The target is a bacterial Smr domain-containing protein.

Target sequence: MSVRIVNVEEGFPTRDQALQKLAAAMPRARKDGITVLKVIHGYGSTGVGGILRPVIRNFLRQEKEAGSIQLFVNGESFSSFDTRSKQLLAGAPELLLDSDLGGNNKGVTLILL

Starting nanobody sequence: QVQLAETGGGLVQPGGARTLSCAASESILSNSLSGWYRQAPGKPRELVAEINSKGNAAYGDSLKGRFTISRDNAANTVNLQMNNLAPEDTALYYCNAWAIVNEAVVDYWGQGTQVTVSS

Predicted complex (target, then binder):
């Protein structure tokens, strides 16, 4: 069981570059036996995160509907009290020690592959 | 063989306050997810509060903002400050910690300390 971090905000990418980086990382992670991706996309006005967050989360909504991922959890909702987060934790128990658990981090989204 | 020991329980009047303390026998709490659970008679055990290694705290909705969790790394303790206690807070309170030991996730539990709020 493992977690991988994918930083799609790095280098101030366009929307398409960020999506392509995430889309390429997903099959690579599955091949490597990764169960959870933590995507760093940022948020707010101090970078490209205000643009990337909704784009990334819309893409993930489409992937969930297509059955390509089991679920995703917004970083601001990631906690031991959240139902979908409990499913993430069951898939990757080391997330109990993740620094963003309970941290209300709007700049990340966690994916259960 | 890490041991967790709770103190601070006892009988308290409604509206009163108590601080529960959980001491670890080894210096593990700064690298753990630790917290407090409680179990009232005939009810399932429920998570009350937790604090991660970075100091992020989370609380159950039933607390109504009355409880505060903190960690003292120098004393190797995790503390639960409980204010405005009511009879529904009567329960056995357990300290818990999760850590990675030799690449495995391991949990530790205390024996529990009883808090009883007189009705």
């Amino acid at each position: 069981m493992s977690v991988r971090i994918v930083n799609v905000e790095e280098g101030f990418p366009t929307r398409d570059q960020a999506l392509q980086k995430l889309a390429a990382a997903m099959p690579r992670a599955r091949k490597d036996g990764i169960t959870v991706l933590k995507v760093i996309h940022g948020y707010g006005s101090t970078g490209v995160g205000g643009i990337l967050r909704p784009v990334i989360r819309n893409f993930l909504r489409q992937e969930k509907e297509a059955g390509s991922i089991q679920l995703f959890v917004n970083g601001e909702s990631f906690s031991s009290f959240d139902t979908r987060s409990k499913q993430l934790l069951a898939g990757a128990p080391e997330l109990l020690l993740d620094s963003d658990l309970g941290g209300n981090n709007k700049g990340v989204t966690l994916i259960l592959l | 063989q890490v041991q967790l020991a709770e103190t601070g329980g006892g009988l308290v009047q409604p509206g009163g306050a108590r601080t529960l303390s959980c001491a670890a026998s080894e210096s593990i709490l700064s690298n753990s997810l630790s917290g407090w659970y409680r179990q009232a008679p005939g009810k399932p055990r429920e998570l009350v509060a937790e604090i991660n290694s970075k100091g992020n705290a989370a609380y159950g909705d039933s607390l109504k903002g009355r409880f505060t969790i903190s960690r003292d790394n120098a004393a190797n303790t995790v503390n639960l400050q409980m204010n405005n206690l009511a009879p529904e807070d009567t329960a056995l309170y357990y300290c818990n910690a999760w850590a990675i030991v030799n690449e495995a996730v391991v949990d530790y539990w205390g024996q529990g300390t009883q808090v009883t709020v007189s009705s």

All structures and effects on binding described here are computed predictions, not measurements.

## Round 1: Ser34Met

The binder substitution Ser34Met gives a predicted gain over the starting design and is carried forward. Neither serine nor methionine at this CDR1 position makes steady contact with the target, so the contacts do not explain the gain.

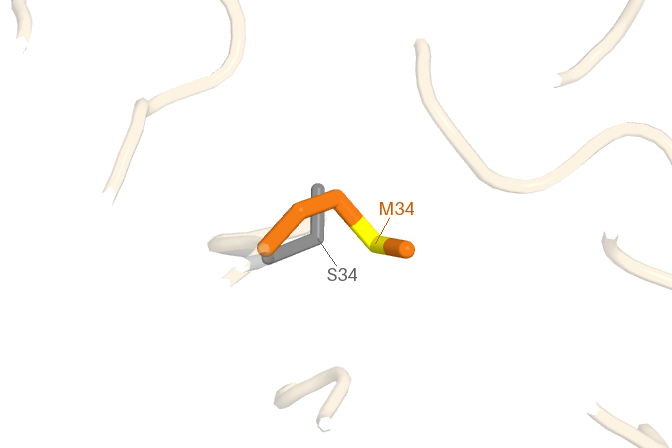
Ser34Met, with the old side chain in gray and the new one in orange; target residues, blue in the close-ups, are too distant to appear here. In every panel, a dashed line is a polar contact in that particular model; a bond that most other predictions lack is treated as absent in the text.

## Round 2: Asn56His/Ile100Trp

With Asn56His/Ile100Trp, the nanobody is predicted to bind far worse than the best design so far, and the pair is dropped. In CDR2, Asn56 hydrogen-bonds to the backbone of target Ser99 and Leu101 and lies against Gly102 and Gly103. Histidine keeps all but the Leu101 bond. In CDR3, Trp100 extends the old contact with target Leu97 to Pro93 and Glu94, while binder Asn52 gains a bond to the target's Asp98 backbone. The lost bond or the added bulk may outweigh these new contacts.

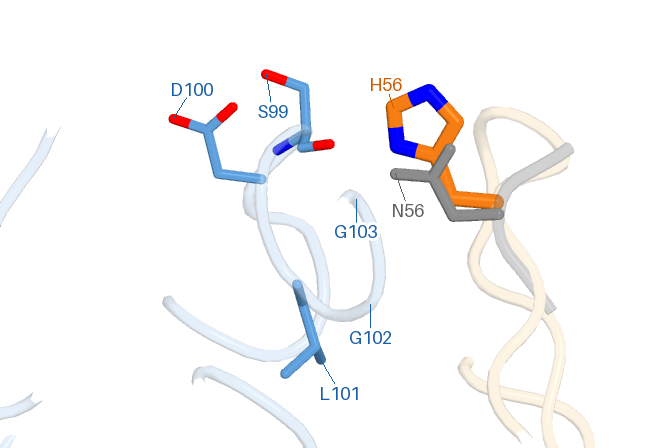
Asn56His beside target residues Ser99 to Gly103.

## Round 3: Asn31Ser/Ala57Tyr

Asn31Ser/Ala57Tyr brings a large predicted loss and is set aside. Beforehand, Asn31 in CDR1 only grazes target Leu97, as Ala57 in CDR2 does target Gly102. The variant cannot be placed reliably on the target. Tyrosine may be too large for the alanine's space, but either substitution could be responsible.

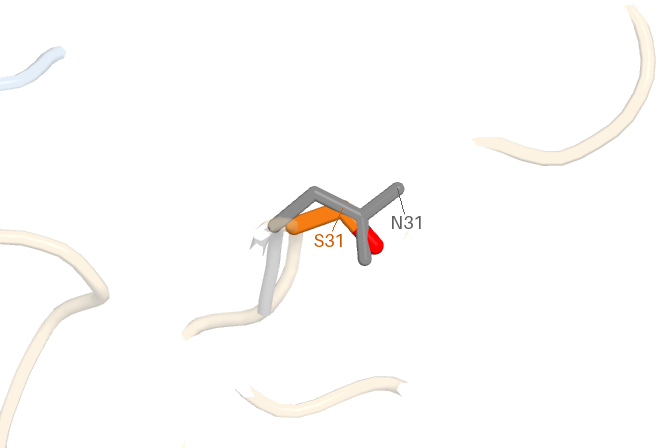
Asn31Ser, overlaid on the earlier design's pose, with no target residue near enough to draw.

## Round 4: Asn52His/Ala58Val

The CDR2 pair Asn52His/Ala58Val is predicted to bind much worse and is not kept. Binder Asn52 normally hydrogen-bonds to the backbone of target Leu101, and Ala58 rests against target Phe81. Both replacements are larger and could crowd these contacts, although the variant has no dependable bound structure in which to check this.

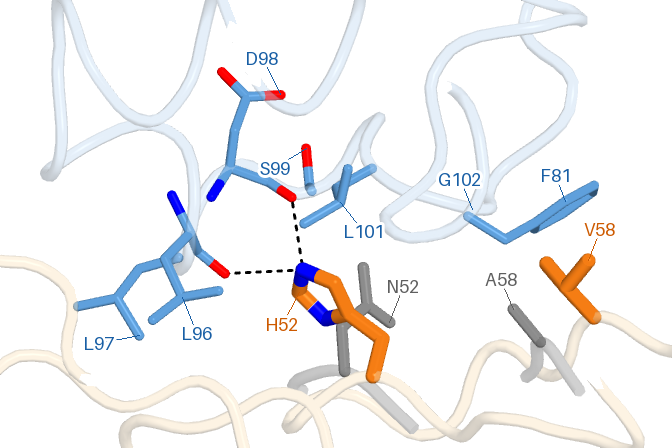
Asn52His/Ala58Val with nearby target residues, including Phe81, Leu97 and Leu101.

## Round 5: Lys54Leu

Lys54Leu produces a predicted loss, so lysine stays. Both side chains at this CDR2 position lie against target Ser99, and the contacts alone offer no explanation. One possibility is that a hydrophobic leucine suits this polar loop poorly, since the target's serine is flanked by the acidic Asp98 and Asp100.

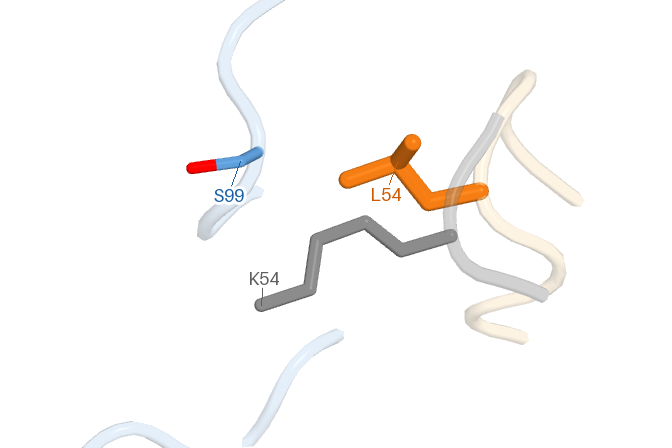
Lys54Leu next to target Ser99.

## Round 6: Ser32Tyr/Tyr59Thr

A large predicted loss follows Ser32Tyr/Tyr59Thr, and neither substitution is retained. Ser32 in CDR1 has only marginal contact with target Leu97, and Tyr59 in CDR2 with target Phe81. The variant's binding geometry is uncertain, leaving open whether the trouble lies in adding one aromatic ring or removing the other.

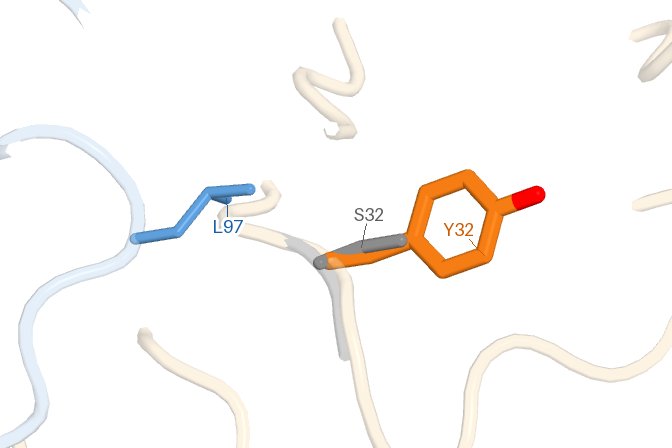
Ser32Tyr near target Leu97.

## Round 7: Asn52Trp/Tyr59Phe

The Asn52Trp/Tyr59Phe variant is predicted to bind far worse and is discarded. No trustworthy complex emerges. Tyr59Phe merely removes a hydroxyl from a residue that brushes target Phe81, whereas Asn52Trp replaces the small amide bonded to target Leu101 with a bulky indole. The latter is the likelier cause, though the pair cannot establish that.

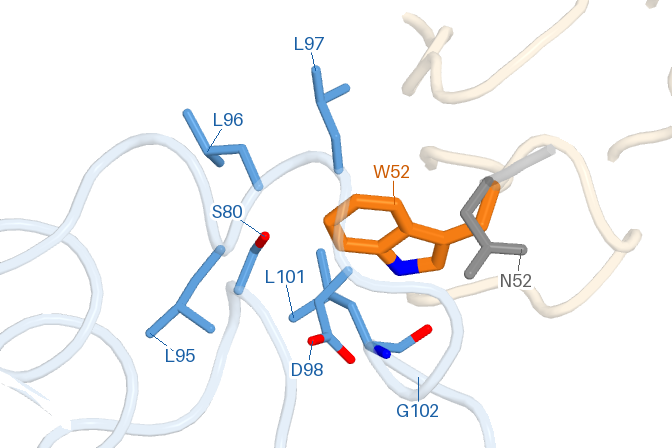
Asn52Trp, overlaid on the earlier design's pose, among target residues including Ser80, Leu96, Asp98 and Leu101.

## Round 8: Ala58Val

On its own, Ala58Val causes a large predicted loss, and alanine remains. Ala58 sits against target Phe81, and with valine the nanobody no longer has a well-defined placement. This suggests room for a methyl group but not for a branched side chain. The substitution would be enough to account for the result of round 4.

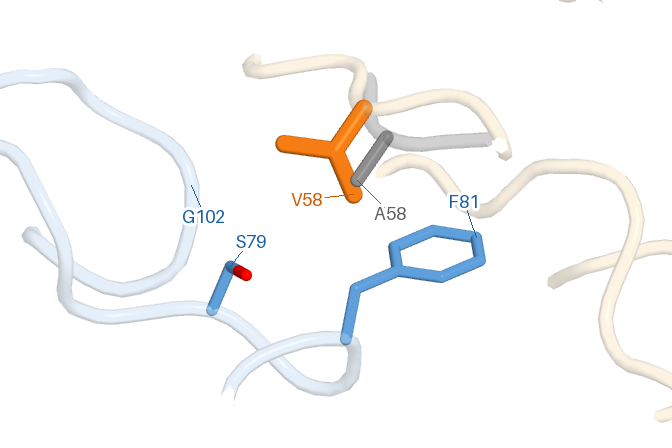
Ala58Val with target Ser79, Phe81 and Gly102.

## Round 9: Asn52Asp

Asn52Asp is predicted to bind much worse and is rejected. The variant's position on the target is unresolved, but chemistry suggests a reason. Aspartate is about the size of asparagine, yet lacks the amide NH2 that can donate a hydrogen bond to the backbone of target Leu101. It also brings negative charge toward an already acidic loop.

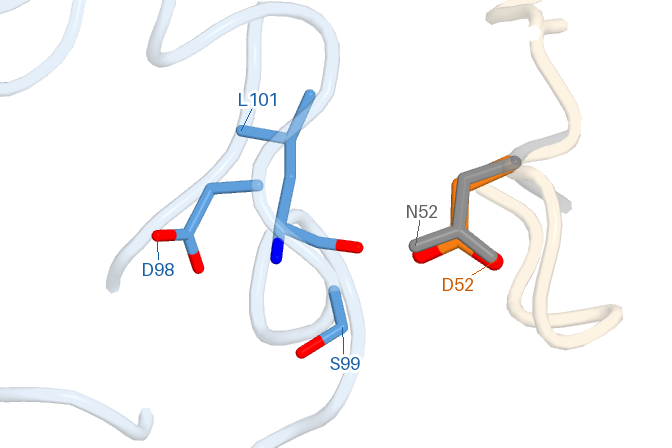
Asn52Asp, overlaid on the earlier design's pose, with target Asp98, Ser99 and Leu101.

## Round 10: Asn52His

Asn52His alone gives a predicted loss, so Asn52 is retained. Histidine gives up the bond to target Leu101 and instead lies against target Leu97, hydrogen-bonding to its backbone. Its ability to donate a bond may explain why it fares less badly than aspartate, while asparagine appears to fit the loop best.

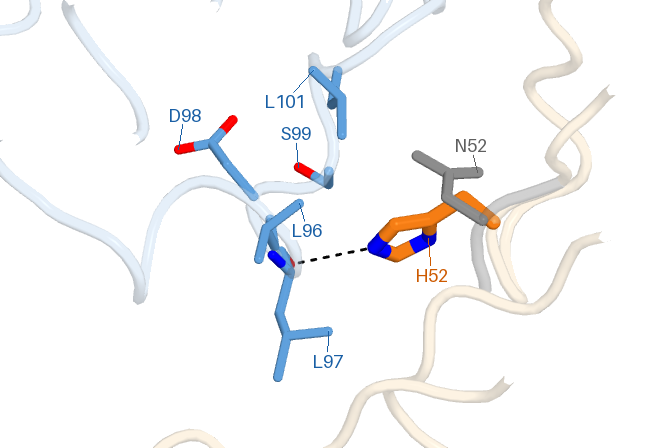
Asn52His beside target Leu96 to Ser99 and Leu101.

## Round 11: Ile100Leu/Glu103Gly

The CDR3 pair Ile100Leu/Glu103Gly is predicted to bind better and becomes the best design so far. Where Ile100 meets only target Leu97, Leu100 also reaches Pro93 and Glu94 in the same helix. Binder Glu103 has no stable contact, and the glycine replacing it just brushes target Pro93. Elsewhere, binder Asn52 gains a bond to the backbone of target Asp98, and binder Val105 settles against target Leu96. Leucine's shape may fit the helix better, or removing glutamate may help near an acidic surface; the effects cannot be separated.

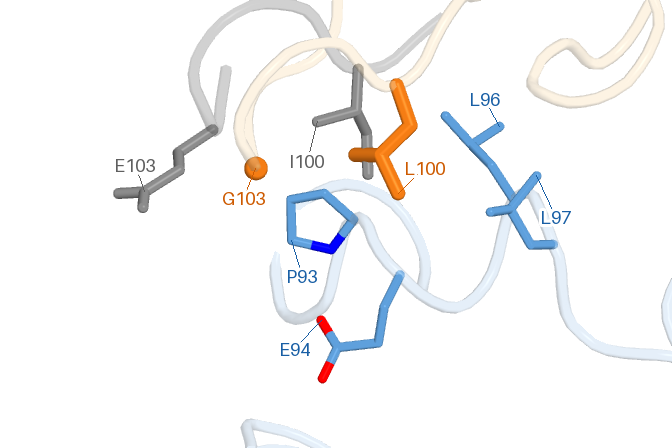
Ile100Leu/Glu103Gly, with the old binder overlaid on the new pose, beside target Pro93, Glu94, Leu96 and Leu97.

## Round 12: Ser53His/Leu100Phe

Ser53His/Leu100Phe leaves predicted binding about the same and is not adopted. In CDR2, His53 turns serine's glancing contact with target Leu97 into close packing and a backbone hydrogen bond. Phe100 adds target Leu96 to leucine's contacts. However, binder Asn52 loses its bond to target Asp98, so the gains and the loss may cancel.

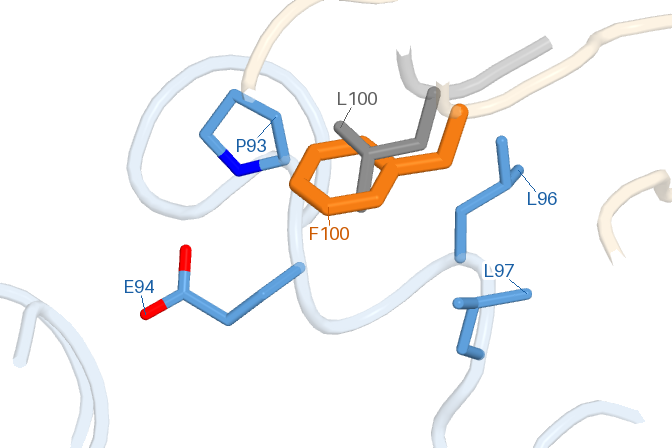
Leu100Phe with target Pro93, Glu94, Leu96 and Leu97.

## Round 13: Trp98Arg

Trp98Arg, in CDR3, yields a predicted gain and is carried forward. Tryptophan contacts target Leu89 and Leu96, while arginine keeps only Leu96. Binder Asn56 also loses its bond to target Leu101, and binder Val105 loosens against target Leu96. These reduced contacts do not explain the gain. Arginine's positive charge may complement the acidic residues of the site while its aliphatic stem still covers the leucine.

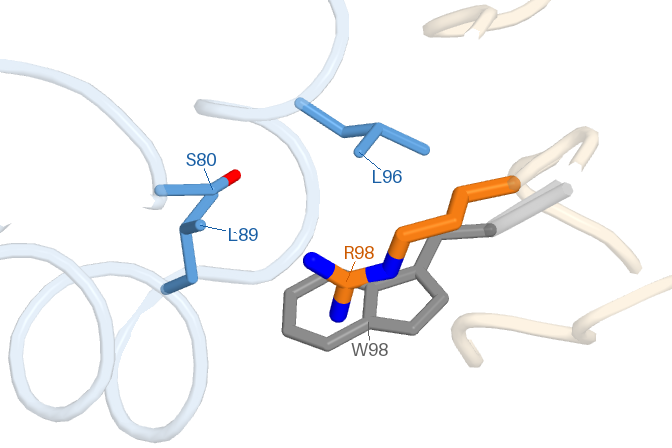
Trp98Arg with target Ser80, Leu89 and Leu96.

## Round 14: Arg98Gly/Leu100Ile

For Arg98Gly/Leu100Ile the result is a large predicted loss, and the best design so far stands. Arg98 lies against target Leu96, but glycine scarcely reaches Leu96 or Leu97. Ile100 contacts both of these in addition to target Pro93 and Glu94, the partners of Leu100. Losing the arginine side chain plausibly removes packing and charge and loosens CDR3, although neither substitution is tested alone.

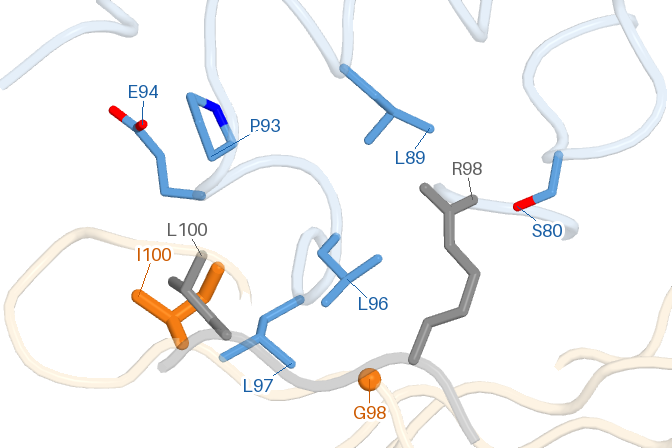
Arg98Gly/Leu100Ile with target residues including Pro93, Glu94, Leu96 and Leu97.

## Round 15: Lys54Asn/Val105Ile

With Lys54Asn/Val105Ile, the nanobody is predicted to bind better, and both substitutions are kept. Asn54 preserves lysine's contact with target Ser99 and, unlike leucine in round 5, is polar. In CDR3, Val105 only skims target Pro93 and Leu96, whereas Ile105, one carbon larger, rests against both. Binder Asn56 also regains its bond to the target's Leu101 backbone. Fuller packing and the restored bond may both contribute, and the credit belongs to the pair.

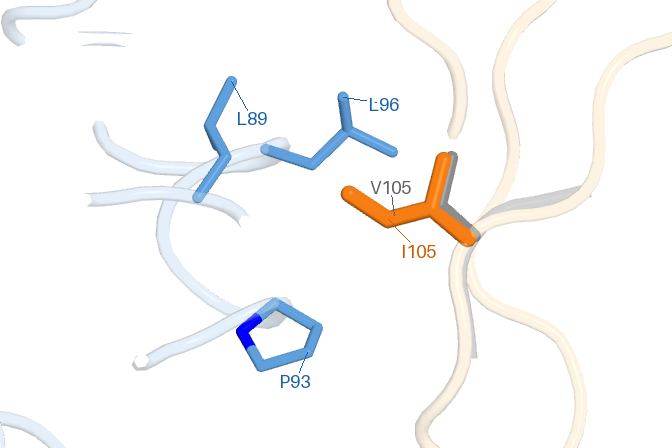
Val105Ile with target Leu89, Pro93 and Leu96.

## Round 16: Ser53Thr/Asn102Arg

Predicted binding is essentially unchanged by Ser53Thr/Asn102Arg, so the pair is left out. Threonine, like serine, makes only slight contact with target Leu97, and neither residue at CDR3 position 102 engages the target steadily. Both substitutions seem too peripheral to matter.

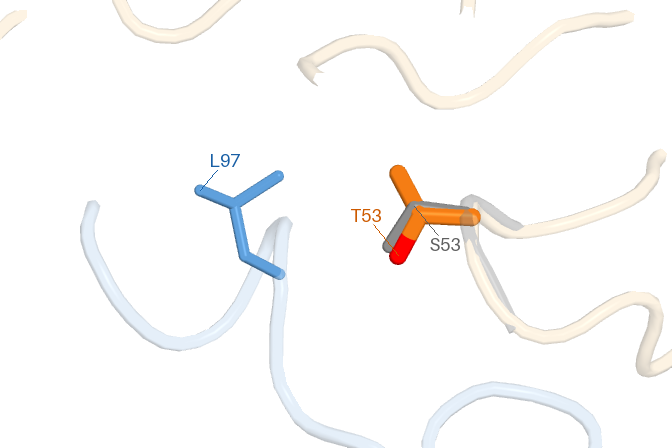
Ser53Thr near target Leu97.

## The final design

The best design overall comes from round 15 and carries Ser34Met/Lys54Asn/Trp98Arg/Ile100Leu/Glu103Gly/Val105Ile. It is predicted to bind far better than the starting nanobody, and its interface is modelled with confidence.

Final sequence: QVQLAETGGGLVQPGGARTLSCAASESILSNSLMGWYRQAPGKPRELVAEINSNGNAAYGDSLKGRFTISRDNAANTVNLQMNNLAPEDTALYYCNARALVNGAIVDYWGQGTQVTVSS

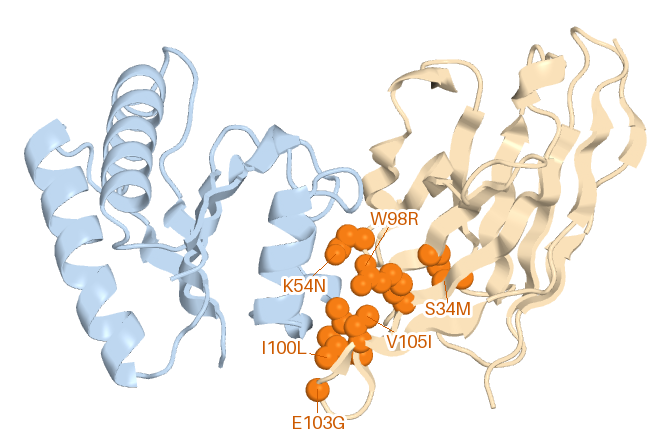
The final complex, with the target in pale blue, the binder in pale orange and the side chains that differ from the start as orange spheres.

## What this target wants from a binder

Along the target loop from Asp98 to Gly103, the predictions favor compact polar side chains that can bond to backbone. Binder Asn52 bonds to target Asp98 and Leu101, and binder Asn56 to target Ser99 and Leu101. At binder position 54, a polar residue appears preferable to leucine. Beside target Ser80 and Phe81, the small binder Ala58 is favored, accompanied by binder Leu47 and Glu50, whose contacts persist but are not tested by substitution.

Against the target helix bearing Pro93, Glu94 and Leu96, the favored combination is aliphatic Leu100 and Ile105 with positively charged Arg98 in CDR3, while the unchanged binder Leu33 covers target Leu96 and Leu101. Away from the interface, binder Met34 is favored over serine.

The predictions argue against aspartate or histidine at binder position 52, valine at 58 and, less certainly, tryptophan at 52 or glycine at 98. Aromatic residues at position 100 add contacts, but neither pair containing one gives a predicted gain, so extra contact alone is a poor guide to a better design.